Side-chain swaps in an antibody against acyl carrier protein

Target, an acyl carrier protein from Bacteroidales: MTREDIIAKVNSLLAEEFEIEESEFAPDANLKDTLQLDSINLVDLIALVQFNYKVTIPVEDLKKIQTFDNLYDYIFEHQAA

Starting antibody Fv: VH: EVQLQQSGAELVKPGSSVKISCKTSGDTFTDYIMNWVKQSHGKSLEWIGNIDGLNGVTRYNQKFKGKATLTVDKSSSTAYIQLNSLTSEDSAVYYCARNPRRLLARLLNPDNYWGQGTTLTVSS VL: DIVMTQSPASLSASVGDTVTITCRASEFIGATLTWYQQKQGGSPQLLVYAADRLADAVPSRFSGSGSGTQFSLKINRLQPEDFGTYYCQHISSKSSAFGGGTKLEIK

Folding the sequences together gives this model.
Amino acid sequence: MTREDIIAKVNSLLAEEFEIEESEFAPDANLKDTLQLDSINLVDLIALVQFNYKVTIPVEDLKKIQTFDNLYDYIFEHQAA
Amino acid sequence: EVQLQQSGAELVKPGSSVKISCKTSGDTFTDYIMNWVKQSHGKSLEWIGNIDGLNGVTRYNQKFKGKATLTVDKSSSTAYIQLNSLTSEDSAVYYCARNPRRLLARLLNPDNYWGQGTTLTVSS
Amino acid sequence: DIVMTQSPASLSASVGDTVTITCRASEFIGATLTWYQQKQGGSPQLLVYAADRLADAVPSRFSGSGSGTQFSLKINRLQPEDFGTYYCQHISSKSSAFGGGTKLEIK
């Protein structure tokens, strides 16, 4: 998938799961603040990405993923061939 | 035990309306989205639309806008489909089928219950 | 709207055969793909959810695979009770779409 495709589909999945409008998903916005995540709901985000993109996010990589752009880049770089 | 019980078969005249019910027992109605599905004899399944059991928000397949109206009654755990301006092309089996509201819940949980179907026959 | 393209429309096979049914989505749906079996006179019954997870009590000779846009249902060592019609479905909060169905008949 292209990065543009990933952005469109990730935003759709997150909006559906967390019931937040896609218009609130600025690329440089913080994921946790925008999606109102706590430690439990962060696990839900990880699971959603794993299921739909077959991308594993190890615990050590979670700190790299703070903004929506960080998430899109992570999925793009780790998507299965 | 979760069950979706639909109202009985209907035989109606062209131009009339019908209302089919789908009652949920054994679980929390407001945690789910109720879908309605049409199956004409010998044909594939067609999605009509869905309704959120908590807030009543509806989504429709464009093919069925103006034909179908979906409602819920939370106090009786019942979803309804009303079909208007009936023609012979509306003769089919109509199913209700539920899924969890949350996308992740749908991926992790095989909660996918169907009603028994309601046969609608429209004839002159 | 998402269109699900299922093939073949019908399939003739013998007991003991292995068969594969395919479903293609018109756009990326991730893993949000369900497989059903419908026998004559009955409601659709869940076989596979989340593209590749077997529902409870479904025999292990059934398997689902795929993600993104391309999906398959495989039935190994076909049994007499496996004949019927199979459907794929995508469900979201906004819409749903069924494949056209595959009628599996005994040869």

The site was largely helical. Its nonpolar patch (Leu13, Ala47, Leu48, Phe51) met leucines from the heavy chain's CDR-H3 loop, while its acidic residues (Glu16, Glu17, Glu19) met that loop's arginines. Antibody residues are marked heavy or light and numbered sequentially along each chain; unmarked residues are the target's. All structures and outcomes here were computed, and none was tested experimentally. Each mutant was made from, and compared with, the best design so far, called the parent.

1. Histidine in place of heavy Leu103, with serine in place of light Phe28, gave a large predicted loss. The leucine had rested against Leu13, Glu16 and Leu48, and the phenylalanine, in CDR-L1, against Met1, Lys9 and Tyr53. The mutant could not be placed reliably, perhaps because both swaps removed nonpolar surface.

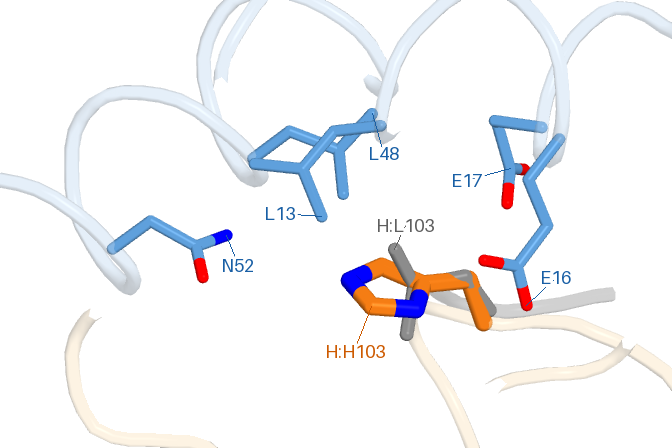
Histidine in place of heavy Leu103 near Leu13 and Leu48, with the old side chain gray, the new one orange and target residues blue. In every panel, a dashed line is a polar contact in that particular model; only those that persist from model to model count as bonds in the text.

2. Lysine in place of heavy Arg102, histidine in place of light Phe28 and arginine in place of light Ser92 improved predicted binding. The serine, in CDR-L3, had only grazed Glu16; arginine formed a salt bridge there and hydrogen-bonded to Ser12. The lysine kept a hydrogen bond to Glu17's backbone but moved the salt bridge from Glu17 to Glu19, while the histidine gave up Lys9. Arginine's reach and charge plausibly helped, though no swap was isolated. This mutant became the parent.

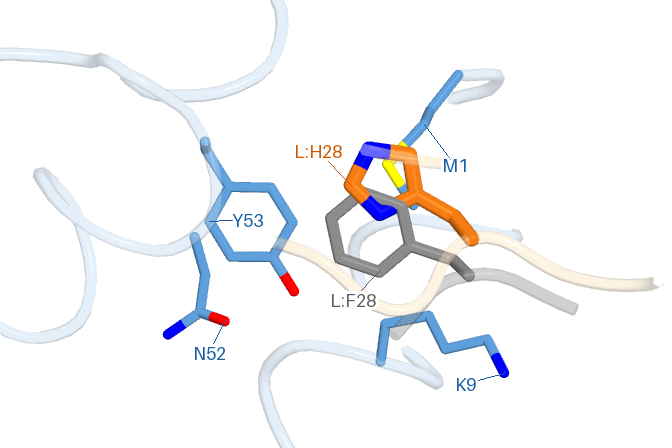
Histidine in place of light Phe28, beside Met1, Lys9 and Tyr53.

3. With phenylalanine in place of light His28 and arginine in place of light Ser93, predicted binding was weaker. The phenylalanine added contacts with Lys9 and Asn52, and the arginine a hydrogen bond to Glu16's backbone. These contacts did not explain the loss.

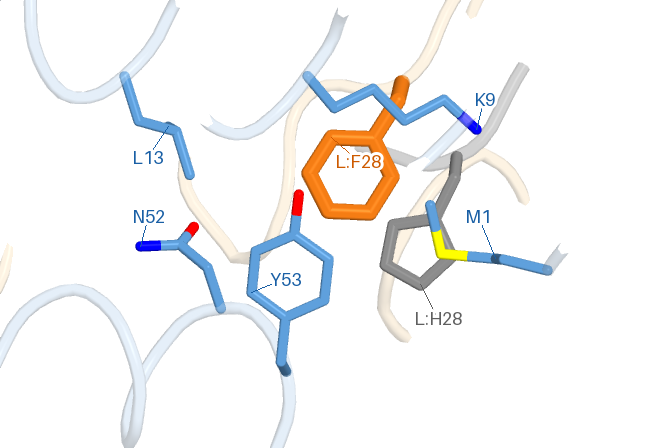
Phenylalanine in place of light His28, beside Met1, Lys9, Asn52 and Tyr53.

4. Asparagine in place of heavy Arg101 and phenylalanine in place of heavy Leu108 greatly reduced predicted binding. The arginine had paired with Glu19 and the leucine had touched Phe51. No dependable complex emerged, possibly because of the lost charge or the added bulk.

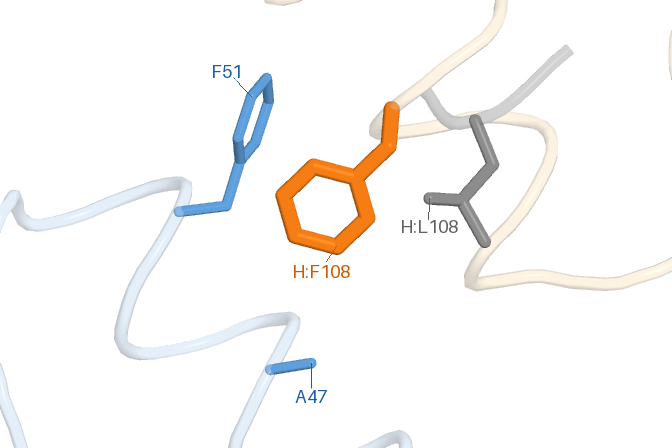
Phenylalanine in place of heavy Leu108, near Ala47 and Phe51.

5. Tyrosine in place of heavy Leu107, valine in place of light Gly30 and asparagine in place of light Ser93 made predicted binding much weaker. The old residues had lain against Phe51, brushed Asn52 and hydrogen-bonded to Glu16, respectively. The new contacts were uncertain, but larger side chains may have crowded the interface.

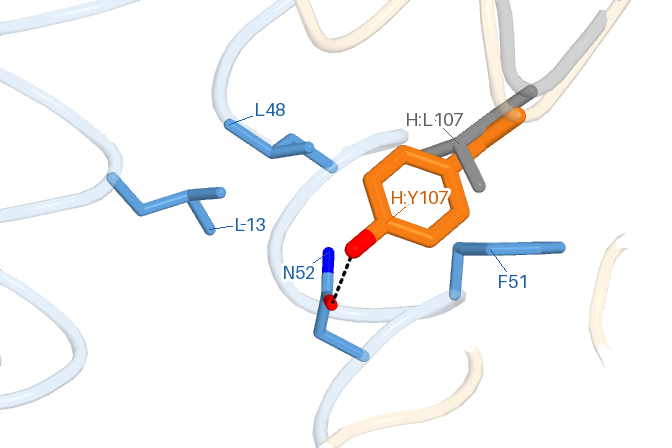
Tyrosine in place of heavy Leu107, near Leu48, Phe51 and Asn52.

6. Methionine in place of heavy Leu107, with asparagine in place of light Ser93, brought a predicted gain. Methionine kept Phe51 and also reached Asn52, perhaps because it is flexible and unbranched. Asparagine preserved serine's contacts with Glu16, and its acceptance here suggested that the previous loss arose from the tyrosine or valine. Both new swaps were carried forward.

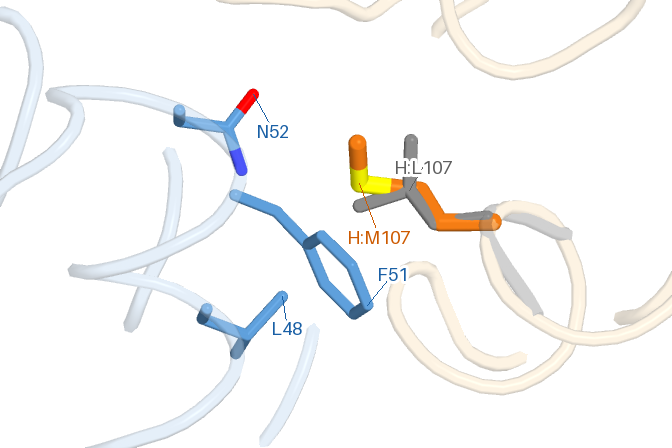
Methionine in place of heavy Leu107, near Leu48, Phe51 and Asn52.

7. With methionine in place of light Ala31 and lysine in place of light Arg53, predicted binding fell sharply. The alanine's backbone had hydrogen-bonded to Asn52, and the arginine, in CDR-L2, had leaned on Phe51. The mutant's position was unresolved; methionine may have been too large, or lysine a poor substitute for arginine's flat tip.

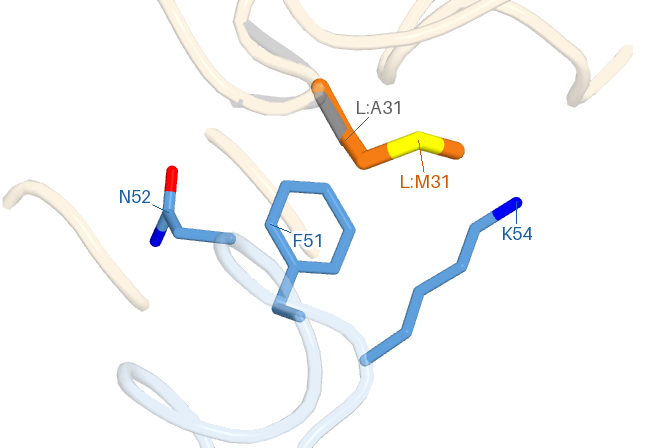
Methionine in place of light Ala31, near Phe51, Asn52 and Lys54.

8. Asparagine in place of heavy Arg101, phenylalanine in place of light Gly30 and tyrosine in place of light Arg92 produced a large predicted loss. The swaps removed the charges paired with Glu19 and Glu16 and put a ring where glycine had skimmed Asn52. Any of these could explain why no convincing complex formed.

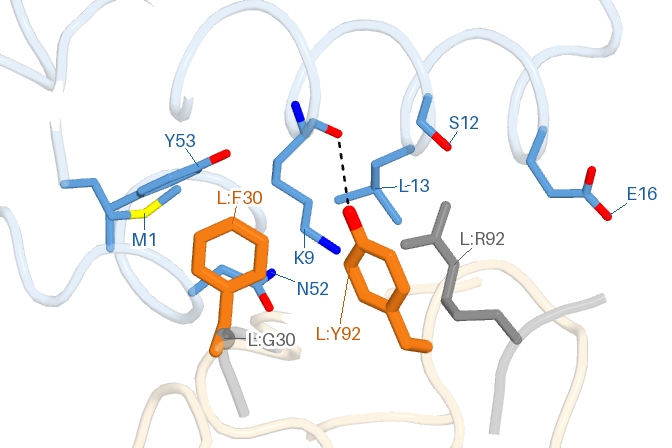
Tyrosine in place of light Arg92 and phenylalanine in place of light Gly30, with Ser12, Glu16 and Asn52.

9. Tyrosine in place of heavy Pro100 and isoleucine in place of heavy Leu104 made predicted binding stronger. Isoleucine kept the backbone hydrogen bond to Glu17 and contacts with Asp44, Leu48 and Phe51, but traded Ala47 for packing against Glu17. Heavy Leu103 lost touch with Glu16. Neither proline nor tyrosine contacted the target steadily, so a changed loop shape and a better isoleucine fit were both possible causes. This mutant became the parent.

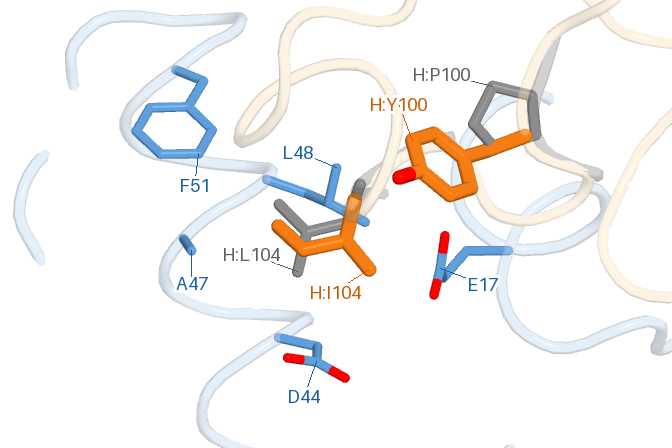
Isoleucine in place of heavy Leu104 and tyrosine in place of heavy Pro100, with Glu17, Asp44, Leu48 and Phe51.

10. Asparagine in place of heavy Leu103, with lysine in place of both heavy Ile104 and heavy Arg106, greatly reduced predicted binding. The leucine and isoleucine had covered Leu48, and the arginine had paired with Glu16. The mutant found no clear seat, probably because polar groups suited the nonpolar patch poorly.

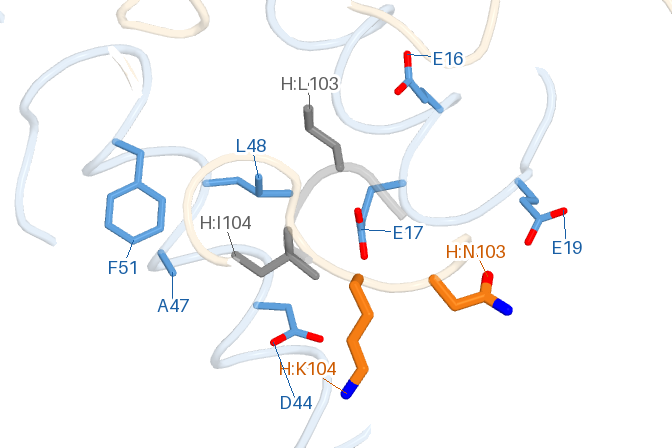
Lysine in place of heavy Ile104 and asparagine in place of heavy Leu103, laid onto the parent's pose near Glu17, Asp44 and Leu48.

11. With glutamate in place of heavy Arg101 and phenylalanine in place of light Glu27, predicted binding was far weaker. The old residues had formed salt bridges with Glu19 and Lys9. No new contacts could be trusted, but neither replacement could supply the same pairing, and glutamate may have repelled Glu19.

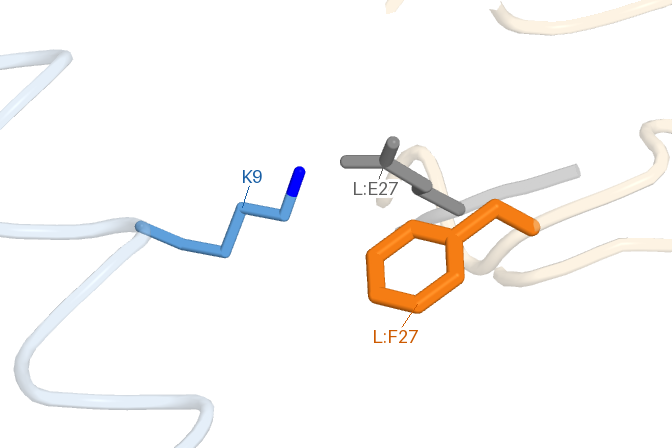
Phenylalanine in place of light Glu27, laid onto the parent's pose beside Lys9.

12. Lysine in place of heavy Leu103 and asparagine in place of heavy Ile104 led to a large predicted loss. Between them, the old side chains had covered Leu13, Leu48 and Phe51. Placement again became unreliable, now with heavy Arg106 intact, suggesting that at least one of the pair needed to stay nonpolar.

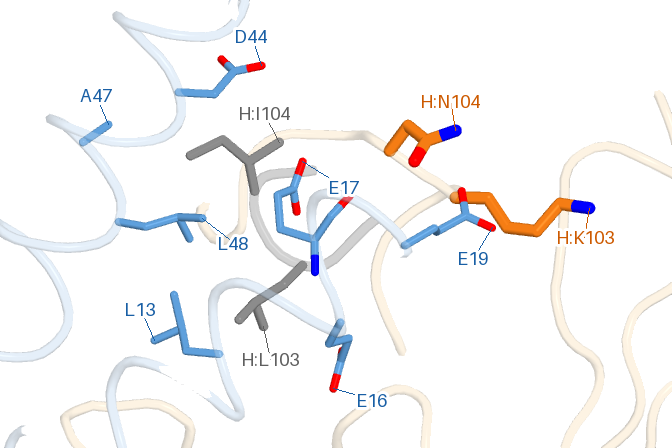
Asparagine in place of heavy Ile104 and lysine in place of heavy Leu103, laid onto the parent's pose near Leu13, Glu17 and Leu48.

13. Lysine in place of heavy Arg106 and aspartate in place of heavy Leu108 weakened predicted binding severely. The parent had used these positions to pair with Glu16 and touch Phe51, whereas the mutant had no well-defined interface. A carboxylate beside the aromatic ring was a likely cost, though lysine's shorter reach could also have mattered.

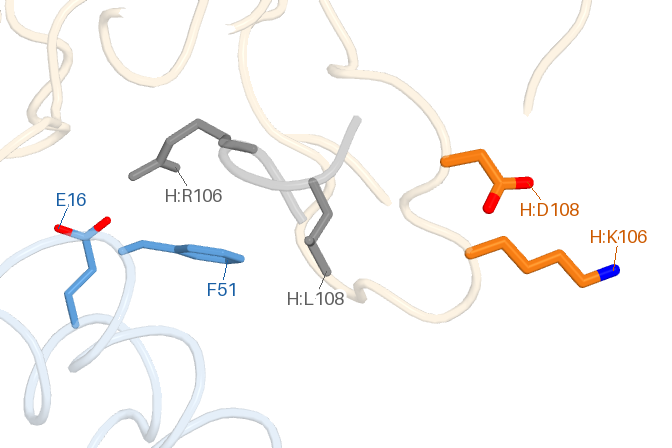
Lysine in place of heavy Arg106 and aspartate in place of heavy Leu108, laid onto the parent's pose near Glu16 and Phe51.

14. With aspartate in place of light Gly30 and tyrosine in place of light Arg92, predicted binding was much reduced. The arginine had engaged Ser12, Leu13 and Glu16, while the glycine lay close to Asn52. Lost charge pairing or crowding may have left the complex so uncertain.

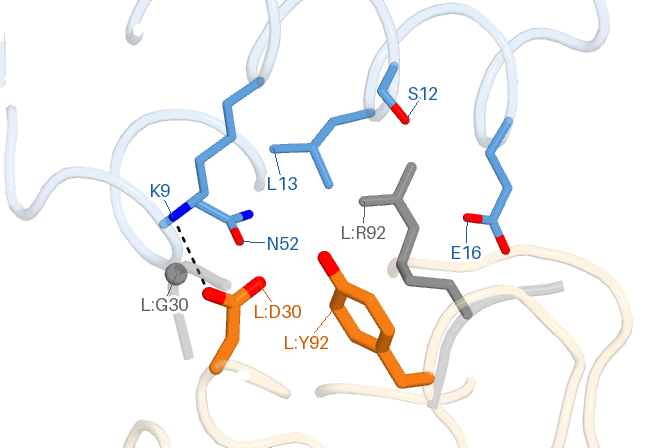
Tyrosine in place of light Arg92 and aspartate in place of light Gly30, with Ser12, Leu13, Glu16 and Asn52.

15. Aspartate in place of light Arg53 and lysine in place of light Arg92 gave a steep predicted loss. No reliable arrangement was found. Aspartate may have been too short to reach Phe51, and lysine, though still positive, offered fewer hydrogen-bond donors to share between Ser12 and Glu16.

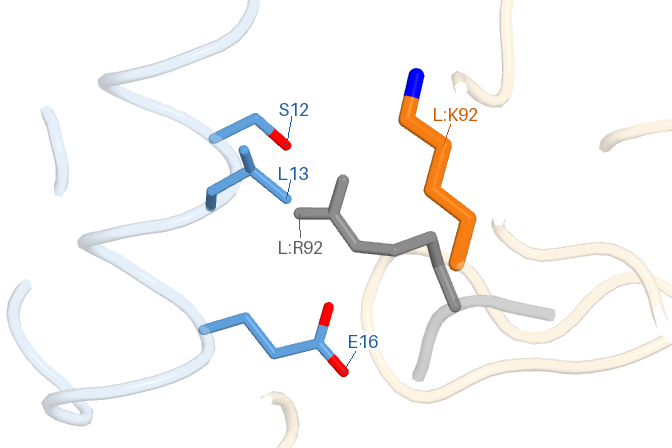
Lysine in place of light Arg92, beside Ser12, Leu13 and Glu16.

16. Tyrosine in place of heavy Leu103 and glutamate in place of light His28 left predicted binding far weaker. The mutant's contacts could not be established. Tyrosine may have overfilled leucine's space by Leu13 and Leu48, or glutamate may have suited Met1 and Tyr53 less well than histidine's ring.

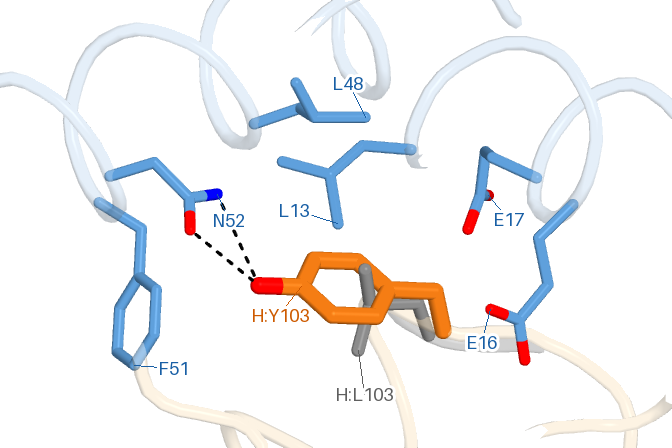
Tyrosine in place of heavy Leu103, near Leu13, Leu48 and Phe51.

17. Alanine in place of heavy Arg101 and serine in place of light Arg53 sharply reduced predicted binding. The arginines had reached Glu19 and Phe51, respectively. Their short replacements probably could not, and the antibody had no settled position.

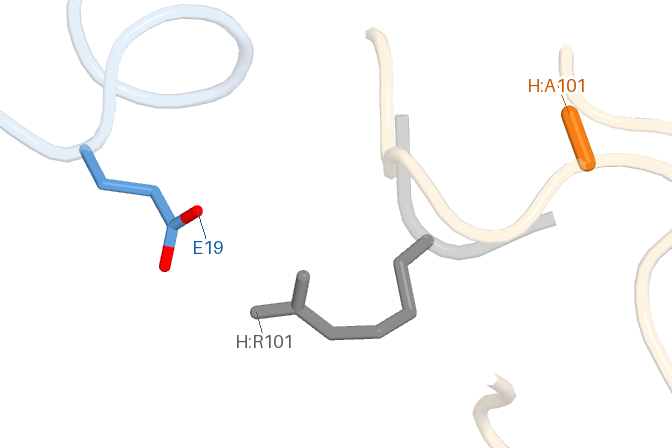
Alanine in place of heavy Arg101, laid onto the parent's pose beside Glu19.

Mutant 9 was the best design, with predicted binding far stronger than at the start and a confidently modelled interface. It carried heavy Tyr100, heavy Lys102, heavy Ile104, heavy Met107, light His28, light Arg92 and light Asn93.

Final sequence: VH: EVQLQQSGAELVKPGSSVKISCKTSGDTFTDYIMNWVKQSHGKSLEWIGNIDGLNGVTRYNQKFKGKATLTVDKSSSTAYIQLNSLTSEDSAVYYCARNYRKLIARMLNPDNYWGQGTTLTVSS VL: DIVMTQSPASLSASVGDTVTITCRASEHIGATLTWYQQKQGGSPQLLVYAADRLADAVPSRFSGSGSGTQFSLKINRLQPEDFGTYYCQHIRNKSSAFGGGTKLEIK

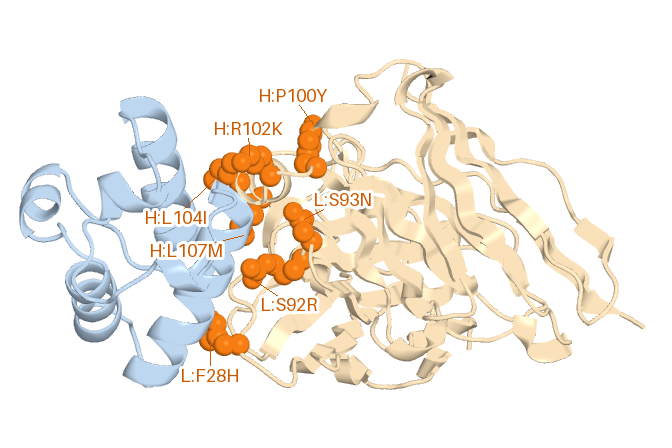
The final complex, with the target pale blue, the antibody pale orange and side chains that differ from the start as orange spheres.

Because swaps always came in groups, preferences at single positions remained inferences. The predictions favored nonpolar, nonaromatic CDR-H3 side chains over Leu13, Leu48 and Phe51: leucine at heavy 103 and 108, isoleucine at heavy 104 and methionine at heavy 107. Backbone hydrogen bonds tied this loop to Glu17. Around that core they favored complementary charges, with heavy Arg101 and heavy Lys102 facing Glu19, heavy Arg106 and light Arg92 facing Glu16, and light Glu27 facing Lys9. Light His28 lay against Met1 and Tyr53, and light Arg53 against Phe51. The predictions disfavored combinations that put polar, charged or aromatic groups into the core, enlarged light Gly30 or light Ala31 beside Asn52, or replaced the arginines at heavy 101 and 106 or light 53 and 92.